Biochemist: Let's start with the two chains. The target is the phage tail assembly chaperone protein from Pseudomonadota, and the binder is a nanobody. Residues are numbered sequentially along each chain as shown.

Target sequence: MTMTIKLREPVQINGATVGVLHLRRPKVRDLEAIDKVAGETAKTVALIANLAEWTPDQVRELDAADFAAASKAVAEMLGNG

Starting nanobody: DVQLQASGGGSVQAGGSLRLSCVASQNLSSLILYGWYRQVPGSQRERVALIFSFAPIYAGSVEGRFTISRDNAKNSIYLQMNNLKPEDSAVYYCRAQGIRVYWGQGTQVTVSS

A model of the two together, with the target as the first chain:
């Protein structure tokens, strides 16, 4: 089950313009991978990167409103447990 | 081994306000999701408000009336509840989540007509 966010501001991913962000559901290994990352924003960036199969630097290029939308999608997926 | 202490409940007339507080026993840096849930006896516990990083989510029934917030210096999360309705009466529980989920003991909110 994948959540899709239409980006207000498309980003460049490996030379292509990408207008959508696809996020898979988090697994325990995704939470473990970010457990030692310091700071809530850095954890959020790392988690979104894992779920989208983007690099953290690519996530850092998102428009702030798009990042907020992605964060809300992650919260929804985690909070139903 | 994180312990959560919820407080701030009480009785109030409809239209009133309350502010709930939830204090964690340890630094919250290893946790990623925080929230408030509520339960009426005989019903399932329901989601009221969540916050992941700086992105809050609210149940439709409370949006515009409730605000979740955090104070990392005090290891605390809050729920500001405005324009309270009798339907908001419940035991409110705070929740924090990383790899494990932690719950507070709950605080009673009673809203009279």
């Amino acid at each position: 089950m994948t959540m899709t966010i239409k980006l207000r501001e498309p980003v460049q991913i490996n030379g292509a313009t990408v207008g959508v962000l696809h996020l898979r559901r988090p697994k325990v290994r995704d939470l473990e991978a970010i457990d030692k990352v310091a700071g809530e924003t850095a954890k959020t960036v790392a988690l979104i990167a894992n779920l989208a199969e983007w690099t953290p630097d690519q996530v850092r290029e998102l428009d702030a409103a798009d990042f907020a939308a992605a964060s809300k999608a992650v919260a929804e997926m985690l909070g139903n447990g | 081994d994180v312990q959560l202490q919820a407080s701030g409940g009480g009785s109030v007339q409809a239209g009133g306000s309350l502010r709930l507080s939830c204090v964690a026993s340890q630094n919250l840096s290893s946790l990623i999701l925080y929230g408030w849930y509520r339960q009426v006896p005989g019903s399932q516990r329901e989601r009221v408000a969540l916050i992941f990083s700086f992105a809050p989510i609210y149940a439709g029934s409370v949006e515009g009336r409730f605000t979740i917030s955090r104070d990392n210096a005090k290891n605390s999360i809050y729920l500001q509840m405005n324009n309270l309705k009798p339907e908001d009466s419940a035991v409110y529980y705070c929740r924090a989540q990383g790899i494990r989920v932690y719950w507070g003991q709950g605080t009673q909110v009673t809203v009279s007509s």

Biochemist: How does the starting design sit on the target?

Structural biologist: Nowhere definite. The model cannot settle on a placement, so no contact of the starting design can be trusted. Nothing here has been measured in a laboratory: the structures are predicted, and each effect is called from a structure prediction model's own score for the interface. Whether any of these designs really binds is unknown.

Biochemist: The first round joins two substitutions, Y34F+F52E. Tyr34 is in CDR1 and Phe52 in CDR2. What happens?

Structural biologist: The pair is a poorer predicted binder than the starting design, which stays the running best. Neither version has a trustworthy pose, so there are no contacts to compare. Y34F only removes a hydroxyl, while F52E swaps an aromatic ring for a negative charge. The second is the more drastic change, but the round cannot separate them.

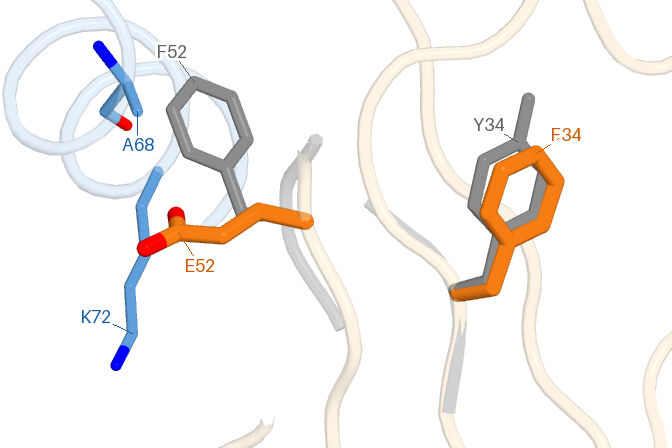
Close-up of Y34F and F52E, with the old binder laid onto the new pose and target residues Ala68 and Lys72 drawn; old side chains are gray, new ones orange and target residues blue. Dashes in these pictures mark polar contacts in a single prediction; the description keeps to bonds found in a majority of the models.

Biochemist: Next is a single substitution in CDR3, Q97V, which trades a polar side chain for a smaller nonpolar one.

Structural biologist: It ranks about level with the running best, so Gln97 stays. The pose is still undefined, and the contacts cannot say why the exchange makes so little difference.

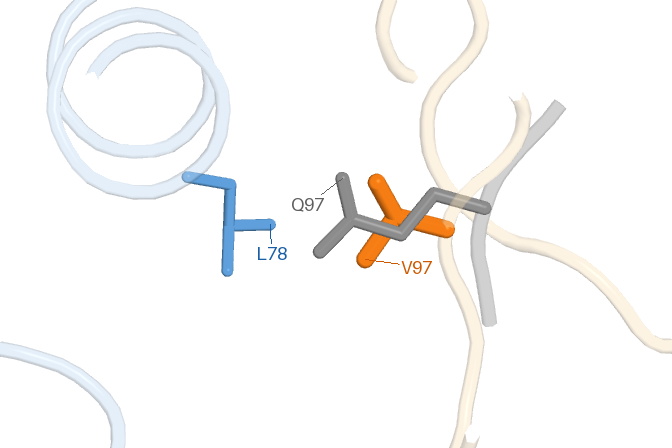
Close-up of Q97V, with target residue Leu78 drawn.

Biochemist: Two positions along in CDR3, I99Y puts a large aromatic in place of Ile99. Does that change the ranking?

Structural biologist: Hardly at all; the two designs are predicted to be equivalent, and Ile99 is kept. One possible reason is that both side chains are largely nonpolar, but without a settled pose that is only a guess.

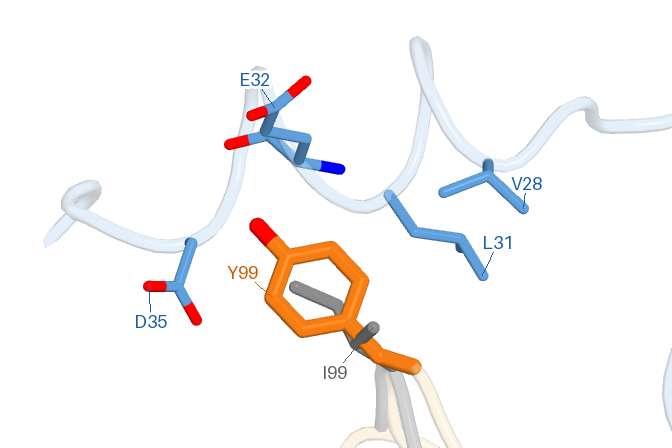
Close-up of I99Y, with target residues Val28, Leu31, Glu32 and Asp35 drawn.

Biochemist: Now a group of four: L33N in CDR1, L50G and S53D in CDR2, and I99P in CDR3.

Structural biologist: Together they rank lower than the running best, and none is carried forward. L33N and L50G both strip out nonpolar surface, which may be part of the cost. With no reliable contacts and four changes at once, no single one can be blamed.

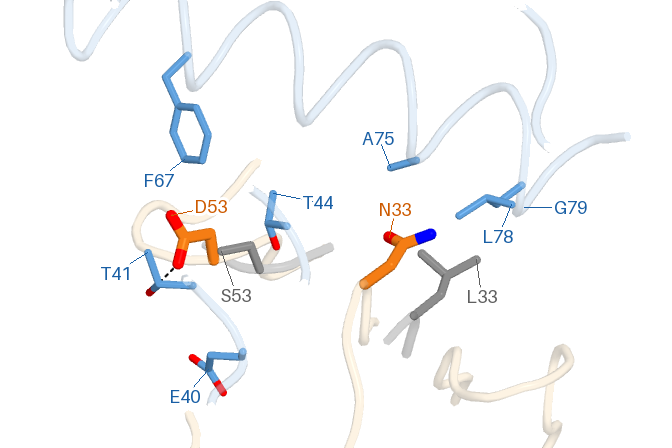
Close-up of L33N and S53D, with target residues Glu40, Thr41, Thr44, Phe67, Ala75, Leu78 and Gly79 drawn.

Biochemist: What about F54Y+I99D, one substitution in CDR2 and one in CDR3?

Structural biologist: This is another poorer predicted binder, so Phe54 and Ile99 remain. F54Y adds only a hydroxyl, whereas I99D replaces a nonpolar side chain with a negative charge. The charge looks the likelier problem, though this round does not isolate it.

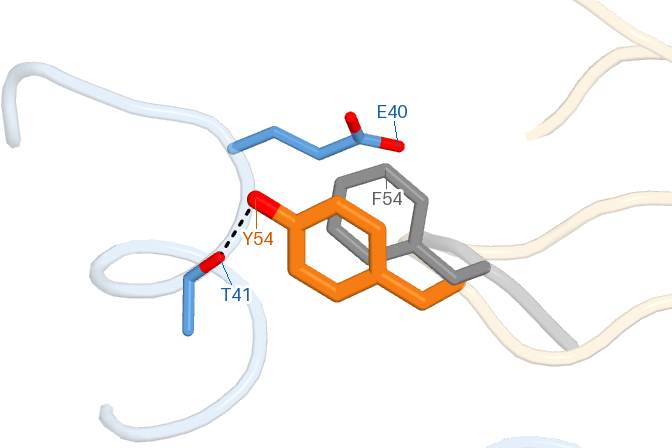
Close-up of F54Y, with target residues Glu40 and Thr41 drawn.

Biochemist: The next group is I32Y in CDR1 with L50I, F52G and A55P in CDR2.

Structural biologist: It ranks below the running best and is dropped. F52G removes a whole side chain, so lost nonpolar surface is a reasonable suspicion. The pose is as vague as before, and the four effects cannot be untangled.

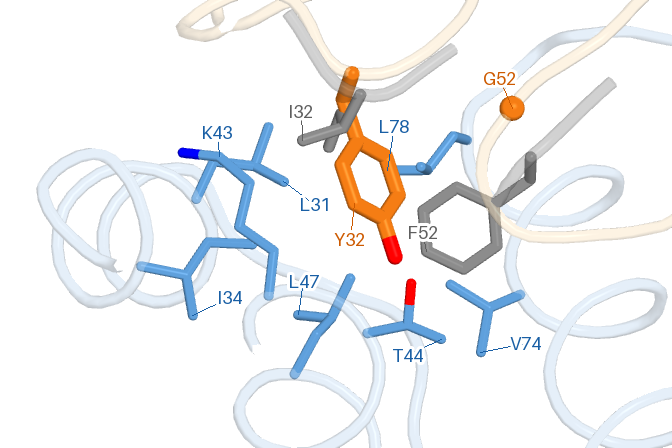
Close-up of I32Y and F52G, with target residues Leu31, Ile34, Lys43, Thr44, Leu47, Val74 and Leu78 drawn.

Biochemist: Position 99 comes up alone this time, as I99E.

Structural biologist: It is a poorer predicted binder, and here the effect belongs to one substitution. Tyrosine at 99 made no real difference, but glutamate lowers the ranking, as did the group containing I99D. The inference is that negative charge is unwelcome here, although no dependable contact yet shows what it would face.

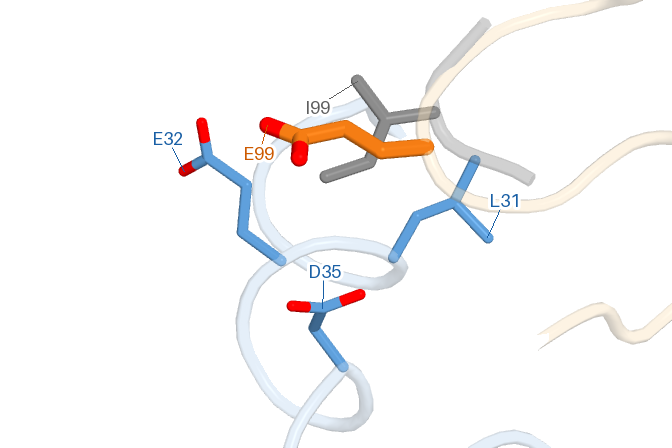
Close-up of I99E, with target residues Leu31, Glu32 and Asp35 drawn.

Biochemist: L33F+F54Y enlarges a CDR1 leucine and brings back the CDR2 tyrosine.

Structural biologist: The pair ranks lower, so Leu33 and Phe54 stay. F54Y has now appeared in two groups that lost ground, each time with a partner, so its own effect is still open. The contacts remain too uncertain to explain the result.

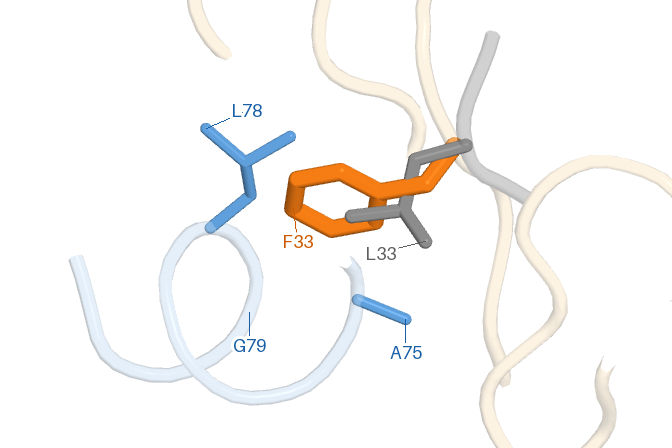
Close-up of L33F, with target residues Ala75, Leu78 and Gly79 drawn.

Biochemist: Back to CDR2, with F52M alone: a flexible, unbranched side chain in place of an aromatic ring.

Structural biologist: This is a far better predicted binder, and F52M becomes part of the running best. The model now commits to a pose, in which Met52 lies against target residues Thr44, Ser71, Val74 and Ala75. Those are modest side chains on helices, and a slim nonpolar methionine probably fits among them more easily than a rigid ring.

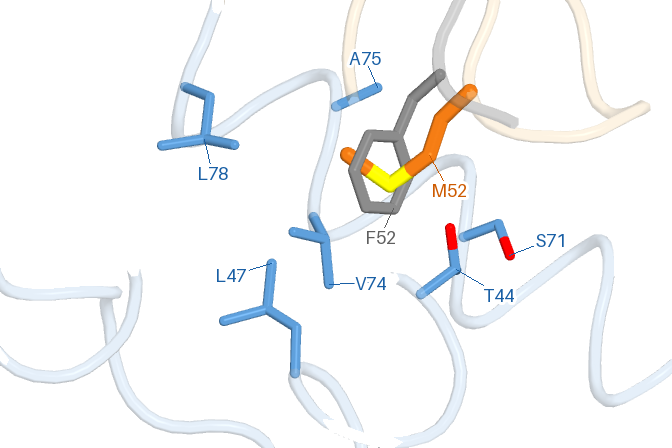
Close-up of F52M, with target residues Thr44, Leu47, Ser71, Val74, Ala75 and Leu78 drawn.

Biochemist: With Met52 in place, the next group is L31K in CDR1, M52W and P56T in CDR2, and Q97Y in CDR3.

Structural biologist: It ranks far lower, and the running best keeps Met52. The defined pose disappears, and Met52's contacts go with it. The other three positions had only light contacts, with target residues Lys43, Lys72 and Leu78 respectively. Trp52 may be too bulky for the space methionine filled, but the group does not prove it.

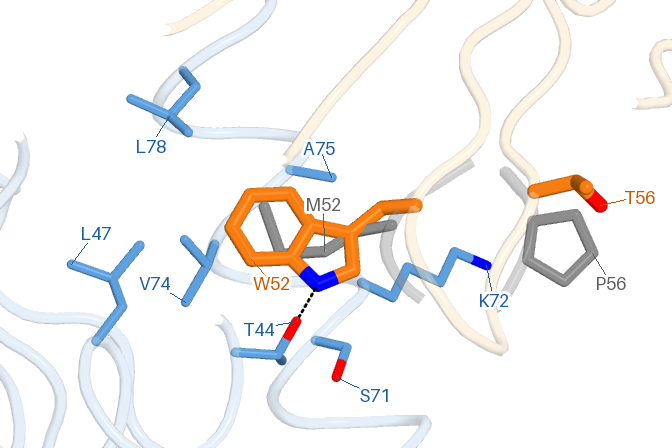
Close-up of M52W and P56T, with target residues Thr44, Leu47, Ser71, Lys72, Val74, Ala75 and Leu78 drawn.

Biochemist: Another four together: Y34K in CDR1, P56L and I57V in CDR2, and I99S in CDR3.

Structural biologist: The group is a better predicted binder, and all four are carried forward. Tyr34 only grazed the target's Glu40, while Lys34 forms a salt bridge with it. Ser99 still rests on Leu31 and Glu32 and adds a hydrogen bond to Asp35. Leu56 touches Lys72 as lightly as proline did, and Val57 keeps Lys72 and Glu76 but gives up Ala75. There is a price, since the binder's Arg47 loses its salt bridge with Glu76. The opposite charges at Lys34 and Glu40 are a plausible source of the gain, but credit belongs to the group.

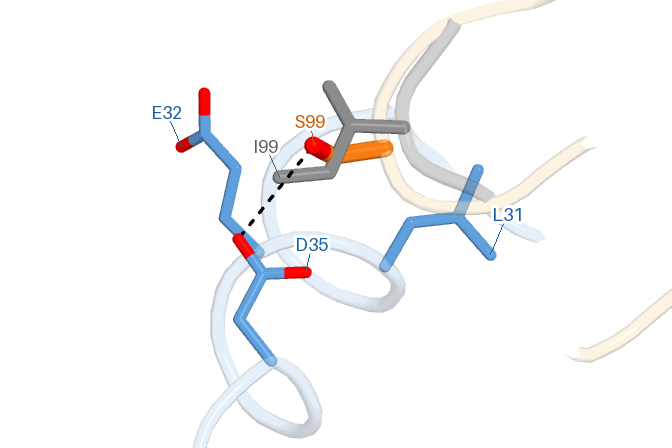
Close-up of I99S, with target residues Leu31, Glu32 and Asp35 drawn.

Biochemist: F54I now changes one CDR2 residue, aromatic to aliphatic.

Structural biologist: The ranking is about the same, and Phe54 is retained. Phe54 lies against the target's Phe67; Ile54 does too, and also reaches Ala68. Elsewhere, Met52 loses Thr44 and the binder's Arg95 loses a hydrogen bond to the backbone of Leu78. Either nonpolar side chain seems able to cover Phe67.

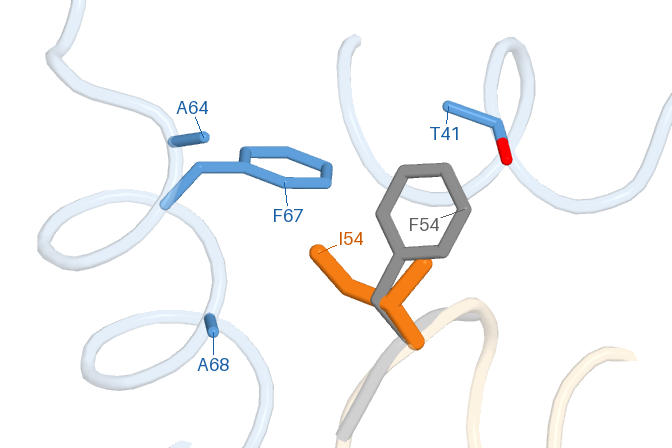
Close-up of F54I, with target residues Thr41, Ala64, Phe67 and Ala68 drawn.

Biochemist: What do S29T in CDR1 and L50F, S53G and L56F in CDR2 do together?

Structural biologist: They make a far poorer predicted binder, so none is kept. Ser53 had a hydrogen bond to the target's Thr41 and contact with Thr44; Gly53 has no side chain to hold that bond and only brushes Glu40 and Thr44. Phe50 still covers Ala75, Thr29 behaves much like serine, and Phe56 finds no steady partner. Losing the Ser53 hydroxyl may matter, but it is one change among four.

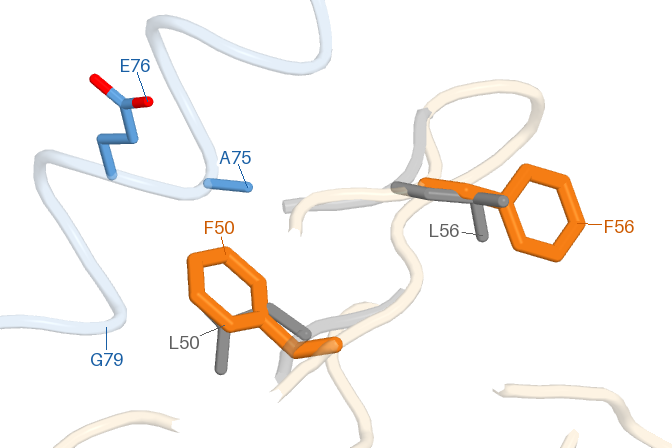
Close-up of L50F and L56F, with target residues Ala75, Glu76 and Gly79 drawn.

Biochemist: And L31V+A55N, a trimmed CDR1 side chain and a polar one in CDR2?

Structural biologist: This pair also ranks far lower, and Leu31 and Ala55 stay. Asn55 actually gains a hydrogen bond to the target's Ser71, though it gives up Lys72. Val31 loses Leu31's light touch on Glu40. More tellingly, Ile32, Met52 and Ser53 all lose their contact with Thr44. The new hydrogen bond apparently does not make up for that, and the pair cannot be split.

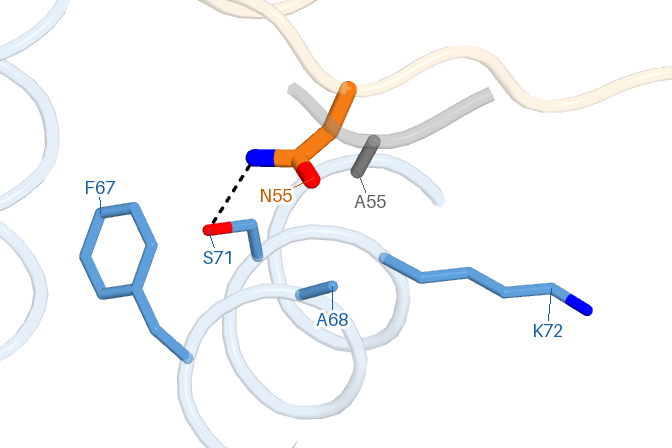
Close-up of A55N, with target residues Phe67, Ala68, Ser71 and Lys72 drawn.

Biochemist: L33H stands alone, in CDR1.

Structural biologist: It is a poorer predicted binder, and Leu33 remains. His33 keeps Leu33's contacts with the target's Ala75 and Leu78 and adds a hydrogen bond to the backbone of Ala75, while neighbouring Leu50 loses its hold on Ala75. A polar ring is probably less suited than leucine to this nonpolar patch, even with the extra bond.

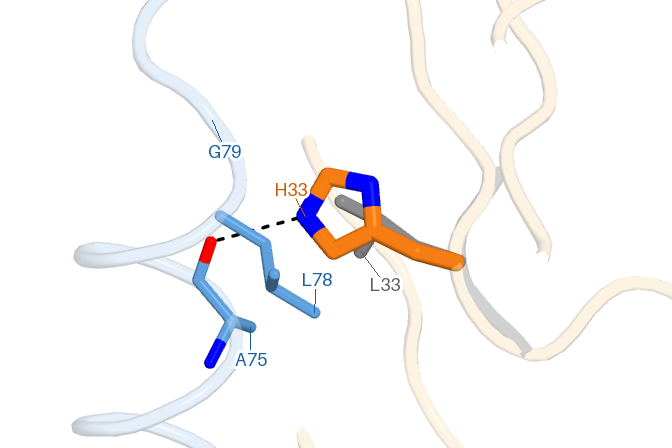
Close-up of L33H, with target residues Ala75, Leu78 and Gly79 drawn.

Biochemist: Next, S30V and I32F in CDR1 join L50I in CDR2 and G98H in CDR3.

Structural biologist: The group ranks far lower and is set aside. That is surprising on contacts alone: Phe32 keeps Lys43, Thr44 and Leu47 and adds Ile34 and Leu78, while the backbone of Ser99 gains a hydrogen bond to Asp35. Against that, Met52 loses Thr44 and the binder's Asn72 loses a hydrogen bond to Glu40. These shifts do not clearly explain so large a drop.

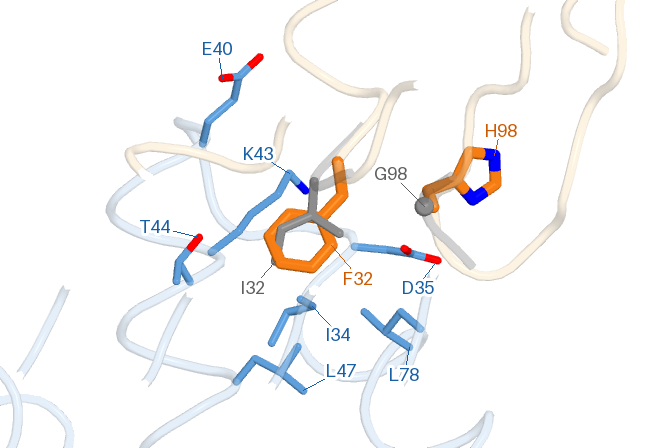
Close-up of I32F and G98H, with target residues Ile34, Asp35, Glu40, Lys43, Thr44, Leu47 and Leu78 drawn.

Biochemist: Does I32Y, by itself this time, tell us more about that position?

Structural biologist: It does: this single substitution is a far poorer predicted binder, so Ile32 stays. Ile32 rests on the target's Lys43, Thr44 and Leu47. Tyr32 keeps only Lys43 and picks up Ile34, and Ser99 loses Leu31 and Glu32. The larger, more polar tyrosine probably suits this spot less well than compact isoleucine.

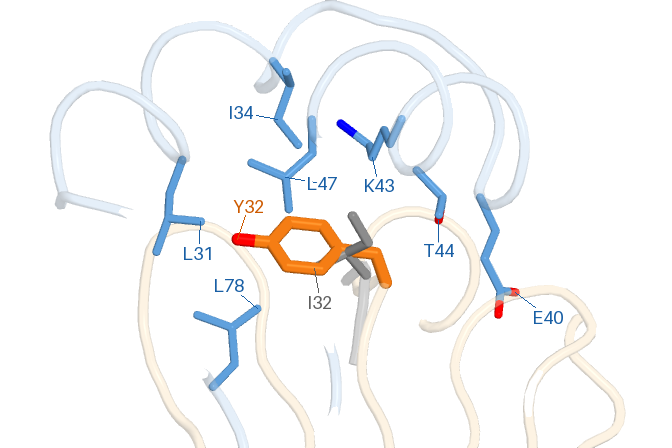
Close-up of I32Y, with target residues Leu31, Ile34, Glu40, Lys43, Thr44, Leu47 and Leu78 drawn.

Biochemist: Then F54P+G98D, in CDR2 and CDR3.

Structural biologist: The pair is a better predicted binder, and both substitutions join the running best. Pro54 is smaller than phenylalanine but still covers Phe67. Asp98 sits near the target's Asp35, a like-charge pairing that would normally be unfavourable. Ile32, Met52 and Ser53 lose side-chain contact with Thr44, yet Ile32 gains Ile34, and the backbones of Ser53 and Ser99 gain hydrogen bonds to Thr44 and Asp35. Those bonds may help, but the contacts do not show which substitution deserves credit.

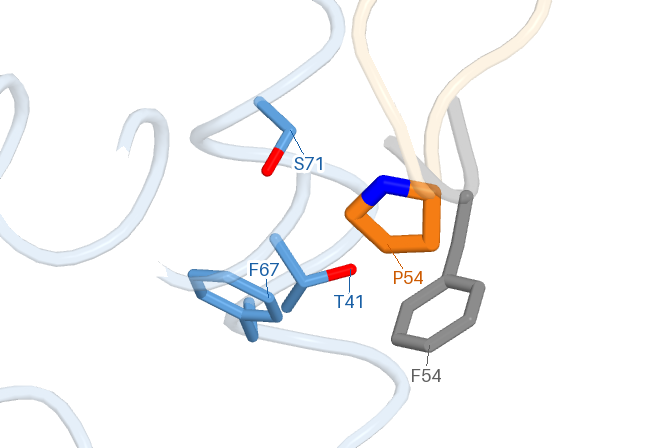
Close-up of F54P, with target residues Thr41, Phe67 and Ser71 drawn.

Biochemist: So where does the design end up?

Structural biologist: This last running best is the best design overall. It ranks far higher than the starting design, and its predicted interface is now confident.

Final nanobody: DVQLQASGGGSVQAGGSLRLSCVASQNLSSLILKGWYRQVPGSQRERVALIMSPALVYAGSVEGRFTISRDNAKNSIYLQMNNLKPEDSAVYYCRAQDSRVYWGQGTQVTVSS

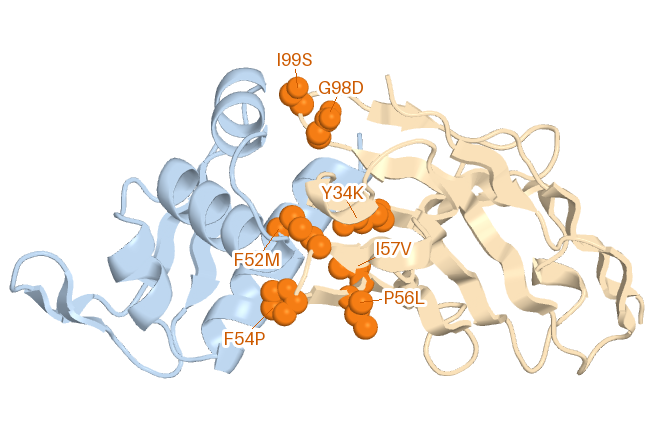
The whole final complex, with the target in pale blue, the binder in pale orange, and the side chains that differ from the start shown as orange spheres.

Biochemist: What does this target want from a binder?

Structural biologist: The predictions favor compact nonpolar side chains against its helices. Position 52 is the clearest case: methionine far outranks phenylalanine, while glutamate, glycine and tryptophan appear only in groups that lose ground. Ile32 is best left alone, since tyrosine by itself costs a great deal and phenylalanine came in a losing group. Leu33 suits the patch at Ala75 and Leu78, where histidine alone ranks lower. Leu50 and Ala55 are also worth keeping, though their replacements were never isolated.

Position 54 needs a nonpolar side chain over Phe67. Isoleucine matches phenylalanine, and proline arrived in a pair that ranks higher.

Biochemist: And the polar positions?

Structural biologist: The target's Glu40 favors positive charge: in the final model both Lys34 and the framework's Arg70 form salt bridges with it. Ser53 offers a hydrogen bond to Thr41. Ser99 suits the acidic stretch at Glu32 and Asp35, where glutamate alone ranks lower. Lys34 and Ser99 came in together, so their separate worth is unproven.

What to avoid is bulk at 52, tyrosine at 32, and acid at 99. Asp98 is the open question: it belongs to the best design, yet sits close to Asp35, so it should not be read as a rule in favor of acid there.